Designing an antibody Fv against TsaE

The target is the tRNA threonylcarbamoyladenosine biosynthesis protein TsaE from Flavobacteriales: MKFYARNEKDLINISSDFLELMKEYKCFAFNGEMGVGKTTFISYLVKAMGIVDQVSSPTYGYVNEYESPFFGTVYHFDLYRIEDESEAYDIGIEEYIYRDNVVFIEWAEKIENLLPEDCVWINITKDDLGGRTIETEI

The starting Fv, with its heavy and light chains each numbered sequentially: VH: QVQLVQSGAEVKKPGASVKVSCKASGYNFKLFVEHWVRQAPGQGLEWMGYIFSLFDQTKYNEKFRGKATMTSDTSASTAYMELSSLRSDDTAVYYCARLYIVLNRMDYWGQGTTVTVSS VL: DIVMTQSPSTLSASVGDRVTITCKASQDVRTYLAWYQQKPGKAPKLLISDADDLESGVPSRFSGSGSGTEFTLTISSLQPDDFATYFCQQTYSQPHTFGQGTKLEIK

Computed backbone of the complex, before any changes:
Amino acid sequence: MKFYARNEKDLINISSDFLELMKEYKCFAFNGEMGVGKTTFISYLVKAMGIVDQVSSPTYGYVNEYESPFFGTVYHFDLYRIEDESEAYDIGIEEYIYRDNVVFIEWAEKIENLLPEDCVWINITKDDLGGRTIETEI
Amino acid sequence: QVQLVQSGAEVKKPGASVKVSCKASGYNFKLFVEHWVRQAPGQGLEWMGYIFSLFDQTKYNEKFRGKATMTSDTSASTAYMELSSLRSDDTAVYYCARLYIVLNRMDYWGQGTTVTVSS
Amino acid sequence: DIVMTQSPSTLSASVGDRVTITCKASQDVRTYLAWYQQKPGKAPKLLISDADDLESGVPSRFSGSGSGTEFTLTISSLQPDDFATYFCQQTYSQPHTFGQGTKLEIK
Repeated sequence: MKFYARNEKDLINISSDFLELMKEYKCFAFNGEMGVGKTTFISYLVKAMGIVDQVSSPTYGYVNEYESPFFGTVYHFDLYRIEDESEAYDIGIEEYIYRDNVVFIEWAEKIENLLPEDCVWINITKDDLGGRTIETEI
Repeated sequence: QVQLVQSGAEVKKPGASVKVSCKASGYNFKLFVEHWVRQAPGQGLEWMGYIFSLFDQTKYNEKFRGKATMTSDTSASTAYMELSSLRSDDTAVYYCARLYIVLNRMDYWGQGTTVTVSS
Repeated sequence: DIVMTQSPSTLSASVGDRVTITCKASQDVRTYLAWYQQKPGKAPKLLISDADDLESGVPSRFSGSGSGTEFTLTISSLQPDDFATYFCQQTYSQPHTFGQGTKLEIK
């Protein structure tokens, strides 16, 4: 699948189109340069899942937890500060990525060997006009 | 353009049933939630529940559990609400409204369906 | 259930007046509060979402404010077309309850 977002309004519409994909698949790995909009797009995916509140704030900000009326519990990992797979083990990431819960993972390339085989990669790239291309193999 | 068109007015006797339809157009029906709202004569708005056809999921206001049954036909882009064992106090206008989930707003409403229950 | 209480129930005002309608929630709904206008025989029309976000095509004389448990709808200069009933709705927690309504009557 391939989408183009010129602006935030386009991201909002694209996030709604991901509902079927998020029903079928559970693990989502986000690839893209810092500042490309990974966290922003994930925030709209969270809203598209009917989430109104974050359930808890983790002490170090590694994981955000949400409760969706439709999808159940949803997790968002930001692995920017994680150095290697050993540190990811230490924070218990495997308890989350092999459950029947939707998980969004930023900087997931740091743990490629830990990811489920059916993990969906979402690639976000920025063009010269400030637009974003959002791609997945599925 | 987004539109919700409901079935026409119904006059029923006590004990009968009625099924109200809400046909959607101009959007991808399965990605939105269809809510039902009641308004008795001279009264305010009452949230009855919703159906989300993508998950075949319904949620009812407890007041209407057992009274209302909400279903949908995704291929026809149509939501339905059936009221059973009608009583005179079920006389009301019944609205469907779509919820755009990501924006958390009920932005488009059907025209309403008047159900009158009288002997 | 979250109980939404509007005040006043009925409000009489003249064209050009500033009008304020309040909505109180029985518990914190953050900013998940919508306002609707309903004219006799018509479906409700969404005016404001997220407490203060004016819907496209709604006149700028309408504004909303508040968070948590107390919210206001303000009409800065009342026009004849504003004669209607107004409802608030919380969209934070199901059931998404409505206020009982405020009937705005033109003197």

All structures and binding outcomes here are computed predictions, not measurements.

Is binding lost with heavy phenylalanine 52 to tyrosine, heavy tyrosine 100 to serine and light tyrosine 32 to valine?

Prediction: Yes, modelled binding declines sharply, and the starting design remains the incumbent, the best so far. In that design, heavy Phe52 rests against target Phe70, heavy Tyr100 hydrogen-bonds to target Asn13, and light Tyr32 touches target Val52 and hydrogen-bonds to its backbone. Serine probably cannot reach as far, and valine lacks a hydroxyl. The candidate cannot be placed reliably on the target, however, and no single replacement can be blamed.

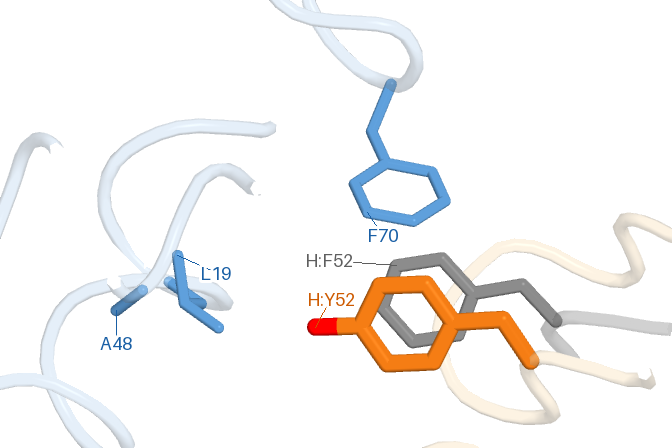
Heavy phenylalanine 52 (gray) to tyrosine (orange), with target Leu19, Ala48 and Phe70 in blue. In every panel, a dashed line is a polar contact in that particular model; some don't hold up in repeat predictions, and the text doesn't count them.

Are heavy phenylalanine 52 to tyrosine and heavy tyrosine 100 to phenylalanine likely to make the binder stickier?

Prediction: No, it is expected to be far less sticky, so the incumbent stays. This pair adds a hydroxyl to the ring beside target Phe70 and removes one from the residue that bonds to target Asn13. Burying an unpartnered hydroxyl can be costly, as can losing a hydrogen bond. With the bound structure uncertain, this candidate cannot distinguish the two explanations.

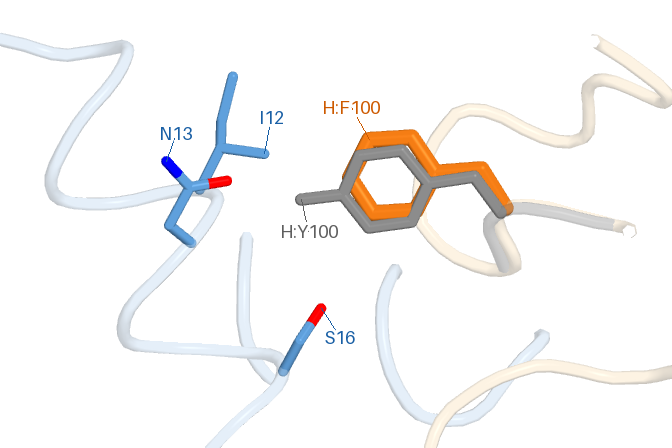
Heavy tyrosine 100 to phenylalanine, overlaid on the incumbent's pose, with target Ile12, Asn13 and Ser16.

Is binding diminished in the candidate with only heavy tyrosine 100 to histidine?

Prediction: Yes, computed binding is diminished, and the replacement is dropped. Histidine can form hydrogen bonds, but its smaller, more polar ring may fit the target helix around Asn13 less well than tyrosine does. That is an inference, since no dependable structure shows where it settles.

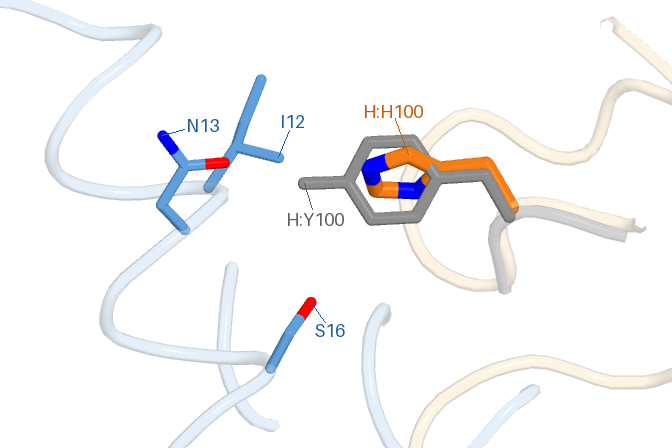
Heavy tyrosine 100 to histidine, with target Ile12, Asn13 and Ser16.

Do heavy glutamate 34 to tyrosine and heavy isoleucine 101 to leucine leave affinity unchanged?

Prediction: No, predicted affinity increases greatly, and this candidate becomes the incumbent. In CDR-H3, heavy Leu101 lies against target Ala48 and Phe70 just as isoleucine does, while heavy Tyr100 gains contact with target Ser16. Heavy position 34, in CDR-H1, has no persistent target contact before or after. Leucine's different branching may suit the hydrophobic patch, or exchanging a charge for a ring may support the loops from within. The credit belongs to the pair.

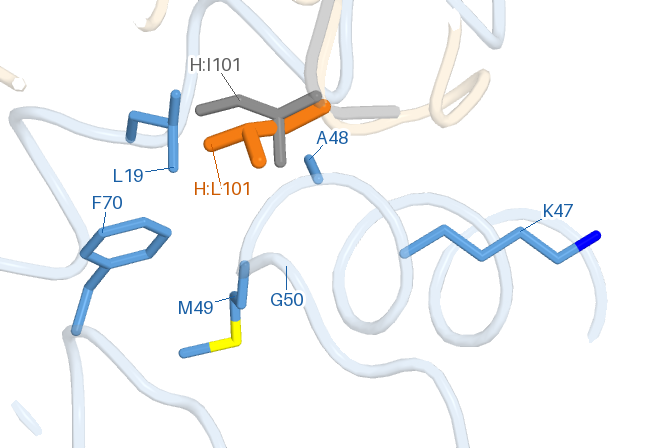
Heavy isoleucine 101 to leucine, with target residues including Leu19, Ala48 and Phe70.

Is the candidate with heavy leucine 101 to proline and light tyrosine 32 to asparagine predicted to improve on the incumbent?

Prediction: No, it is a large step backward and is set aside. Its position on the target is unresolved. Proline may distort the loop that presents heavy Leu101 to target Ala48 and Phe70, and asparagine may be too short to reproduce light Tyr32's bond to the backbone of target Val52.

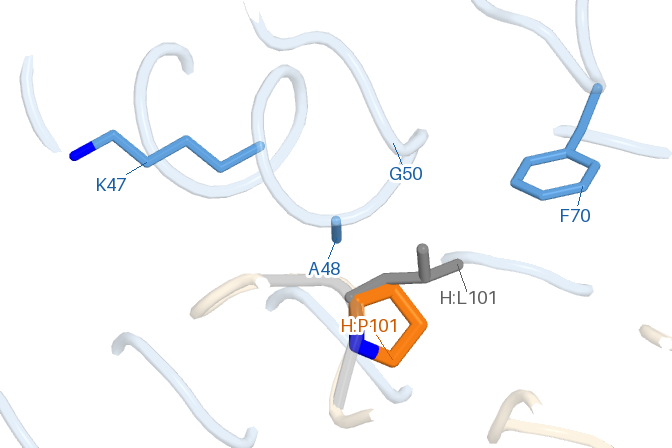
Heavy leucine 101 to proline, overlaid on the incumbent's pose, with target Lys47, Ala48, Gly50 and Phe70.

Is heavy leucine 101 to proline deleterious on its own?

Prediction: Yes, it is strongly deleterious to modelled binding, and leucine stays. Again no trustworthy complex emerges. Proline restricts the backbone and lacks the projecting side chain with which both leucine and isoleucine reach target Ala48 and Phe70, so either feature could matter. It suffices for a large loss, which leaves the separate effect of light Asn32 unknown.

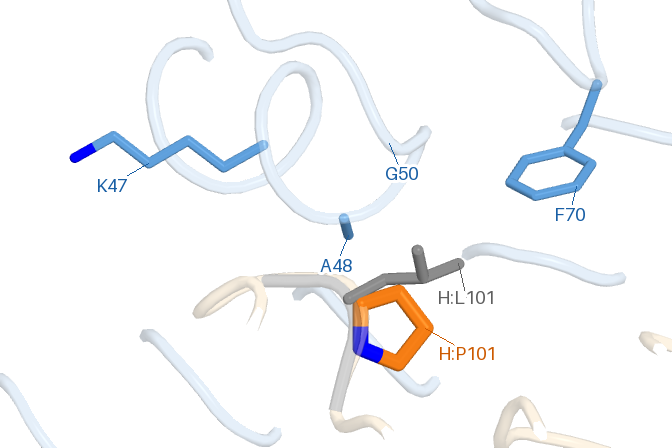
Heavy leucine 101 to proline, superimposed on the incumbent's pose beside target Lys47, Ala48, Gly50 and Phe70.

Is binding lost with heavy glutamine 57 to lysine?

Prediction: No, computed binding is gained, and heavy Lys57 joins the incumbent. At this CDR-H2 position, both side chains hydrogen-bond to the backbone of target Pro69 and lean on target Phe70. Lysine's long hydrocarbon stem and charged tip plausibly suit a ring beside a backbone carbonyl, but the unchanged contacts do not explain the gain.

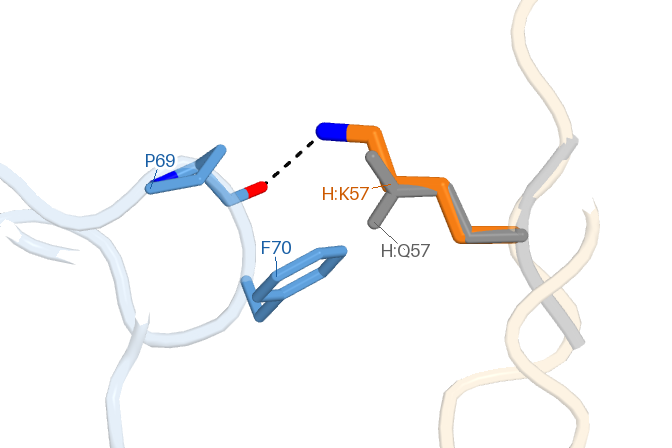
Heavy glutamine 57 to lysine, with target Pro69 and Phe70.

Are heavy phenylalanine 55 to methionine and heavy tyrosine 100 to phenylalanine likely to make the binder stickier?

Prediction: Yes, it is expected to be stickier, and both replacements carry forward. Heavy Met55, in CDR-H2, keeps the old contacts with target Lys23, Phe70 and Phe71. Heavy Phe100 gives up the bond to target Asn13, retains Ser16 and reaches Ile12. Elsewhere, heavy Val33 meets target Phe70, heavy Val102 trades target Lys47 for Ser16, and heavy Lys57 loses its bond to target Pro69.

Better nonpolar fit may outweigh the lost hydrogen bonds, though neither replacement is isolated. Since heavy Phe100 is tolerated here, suspicion for the earlier paired loss shifts toward heavy Tyr52, with the caveat that the surrounding sequence differs.

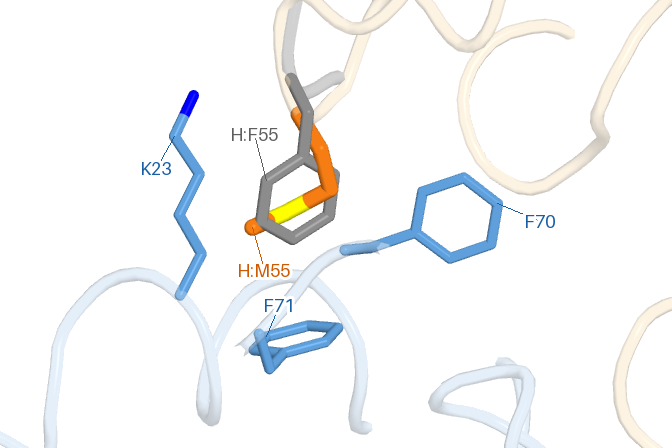
Heavy phenylalanine 55 to methionine, with target Lys23, Phe70 and Phe71.

Is binding diminished in the candidate with heavy leucine 103 to tyrosine?

Prediction: Yes, modelled binding is diminished, and the incumbent holds. Either side chain touches target Ile12 from CDR-H3, but with tyrosine, heavy Leu54 no longer presses against target Lys23 and heavy Val102 loses target Ser16. The bulkier ring may keep its own contact by nudging other parts of the binder out of place.

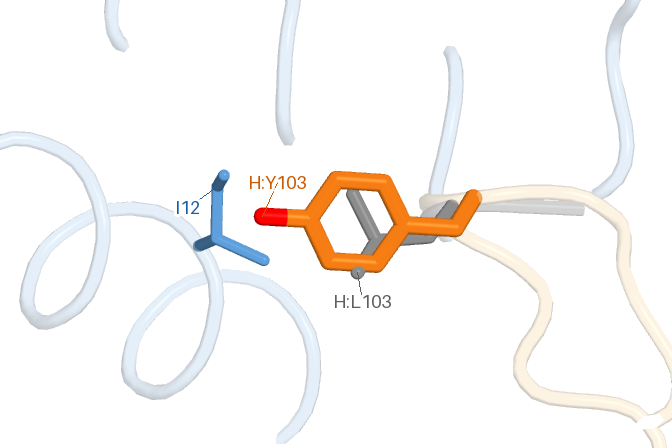
Heavy leucine 103 to tyrosine, with target Ile12.

Do heavy leucine 99 to phenylalanine, heavy methionine 106 to leucine and light proline 95 to threonine leave affinity unchanged?

Prediction: No, predicted affinity increases, and all three enter the incumbent. None of these CDR-H3 and CDR-L3 positions consistently touches the target, before or after. Light Gln94 now reaches target Pro69, while heavy Val33 loses target Phe70. An indirect adjustment of loop shape is plausible, but it cannot be assigned to any one replacement.

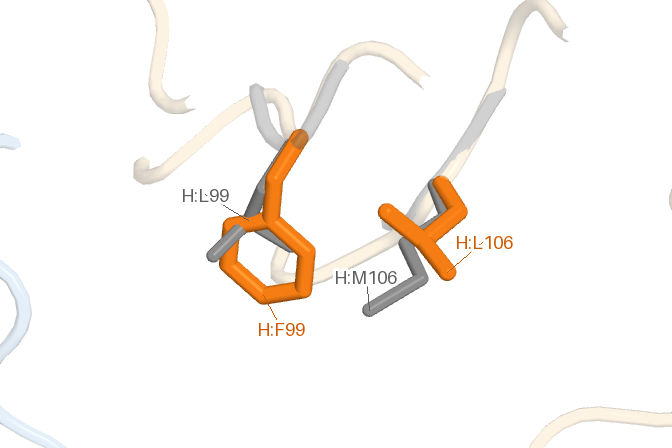
Heavy leucine 99 to phenylalanine and heavy methionine 106 to leucine, with no target residue near enough to draw.

Is the candidate with heavy leucine 31 to isoleucine predicted to improve on the incumbent?

Prediction: No, the two are roughly equal, so leucine is kept. In CDR-H1, leucine contacts target Asp17 and Leu19, whereas isoleucine contacts target Ser16 and Glu20. Heavy Asn28 gains a hydrogen bond to target Glu20, and heavy Val102 loses target Ser16. The gains and losses along this helix appear to cancel.

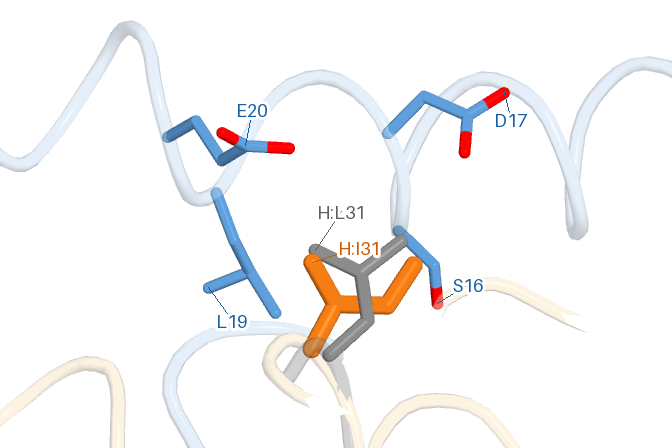
Heavy leucine 31 to isoleucine, with target Ser16, Asp17, Leu19 and Glu20.

Is heavy valine 102 to leucine deleterious to binding?

Prediction: No, it is computed to be about neutral, and the incumbent is unchanged. Both side chains reach from CDR-H3 to target Ile12, Tyr44 and Ala48, with leucine exchanging target Ser16 for Lys47. Heavy Leu31 gains target Glu20 and heavy Leu101 gains target Gly50, but heavy Leu103 loses target Ile12. The site seems to accommodate a larger aliphatic group without rewarding it.

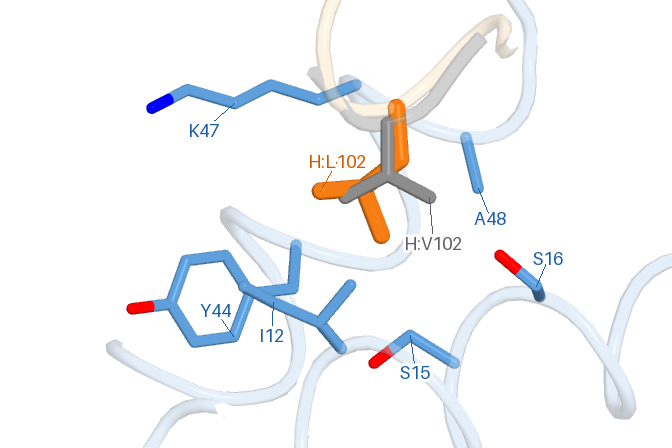
Heavy valine 102 to leucine, with target residues including Ile12, Tyr44, Lys47 and Ala48.

Is binding lost with heavy phenylalanine 52 to asparagine, heavy phenylalanine 100 to serine and light tyrosine 32 to histidine?

Prediction: Yes, modelled binding declines steeply, and none is kept. Heavy Asn52 still touches target Phe70, and light His32 preserves both the contact and the backbone bond with target Val52. Heavy Ser100, however, loses target Ile12 and finds no lasting substitute, while target Ser16 passes from heavy Val102 to heavy Leu31. Uncovering target Ile12 is a plausible cost, but the smaller, more polar residues at the other two positions may also make poorer versions of the contacts they retain.

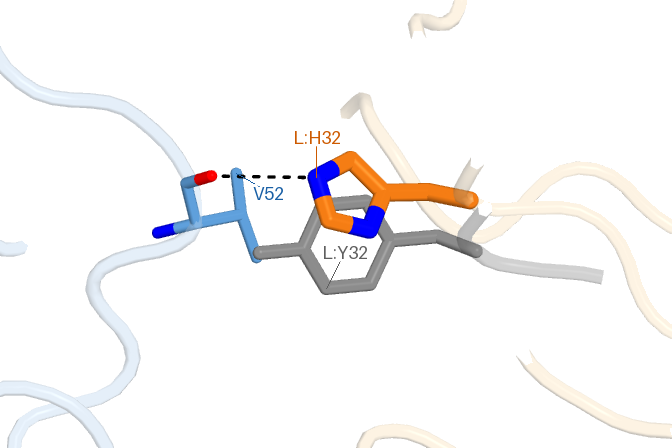
Light tyrosine 32 to histidine, with target Val52.

Are heavy leucine 54 to lysine and heavy valine 102 to asparagine likely to make the binder stickier?

Prediction: No, it is expected to be much less sticky, and the incumbent stands. In CDR-H2, heavy Lys54 keeps the contact with target Leu19 and the backbone hydrogen bond to target Lys23, and turns simple contact with target Glu20 into a salt bridge. Heavy Asn102 retains target Ile12 but loses Ser16, Tyr44 and Ala48. Heavy Phe52 gains target Leu19, while heavy Lys30 stops resting against target Glu20 and heavy Leu103 leaves target Ile12. A polar amide in a largely hydrophobic site may cost more than the salt bridge returns, although the lysine could also be harmful.

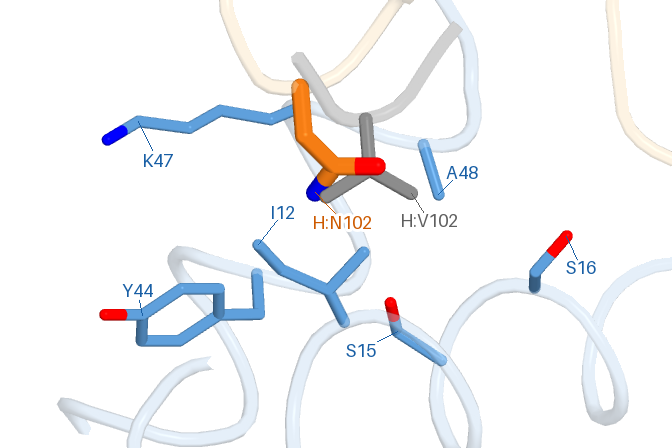
Heavy valine 102 to asparagine, with target residues including Ile12, Ser16, Tyr44 and Ala48.

The best design overall carries heavy Tyr34, Met55, Lys57, Phe99, Phe100, Leu101 and Leu106, together with light Thr95. Its interface is modelled with confidence, and it is predicted to bind far better than the starting Fv.

Its sequence: VH: QVQLVQSGAEVKKPGASVKVSCKASGYNFKLFVYHWVRQAPGQGLEWMGYIFSLMDKTKYNEKFRGKATMTSDTSASTAYMELSSLRSDDTAVYYCARFFLVLNRLDYWGQGTTVTVSS VL: DIVMTQSPSTLSASVGDRVTITCKASQDVRTYLAWYQQKPGKAPKLLISDADDLESGVPSRFSGSGSGTEFTLTISSLQPDDFATYFCQQTYSQTHTFGQGTKLEIK

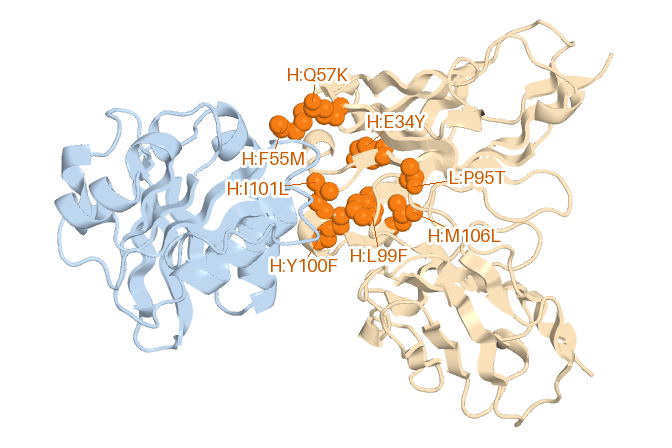
The whole final complex, with the target pale blue, the binder pale orange and the side chains that differ from the start as orange spheres.

For this target, the predictions favor hydrophobic side chains at heavy positions 100 to 103, covering target Ile12, Tyr44, Ala48 and Phe70. That means a six-membered aromatic ring at 100, leucine at 101 and 103, and valine or leucine at 102. Heavy Tyr50, Phe52, Met55 and Lys57 surround target Phe70 with rings and long, flexible side chains, and lysine is preferred to glutamine at 57.

Around this core, the favored designs keep aliphatic residues at heavy 31 and 54 against the target helix bearing Leu19. They also keep positive charges at heavy Lys30 and light Arg30, opposite target Glu20 and Asp53 respectively, and light Tyr32 and Tyr92 at target Val52 and Asp53. The roles of heavy Lys30 and Tyr50 and light Arg30 and Tyr92 rest on modelled contacts alone. Loop positions that do not touch the target may also repay attention.

The predictions disfavor proline at heavy 101 strongly, and also histidine at heavy 100 and tyrosine at heavy 103. They count against combinations that make heavy 52 or 102 more polar as well, even when a new salt bridge forms elsewhere.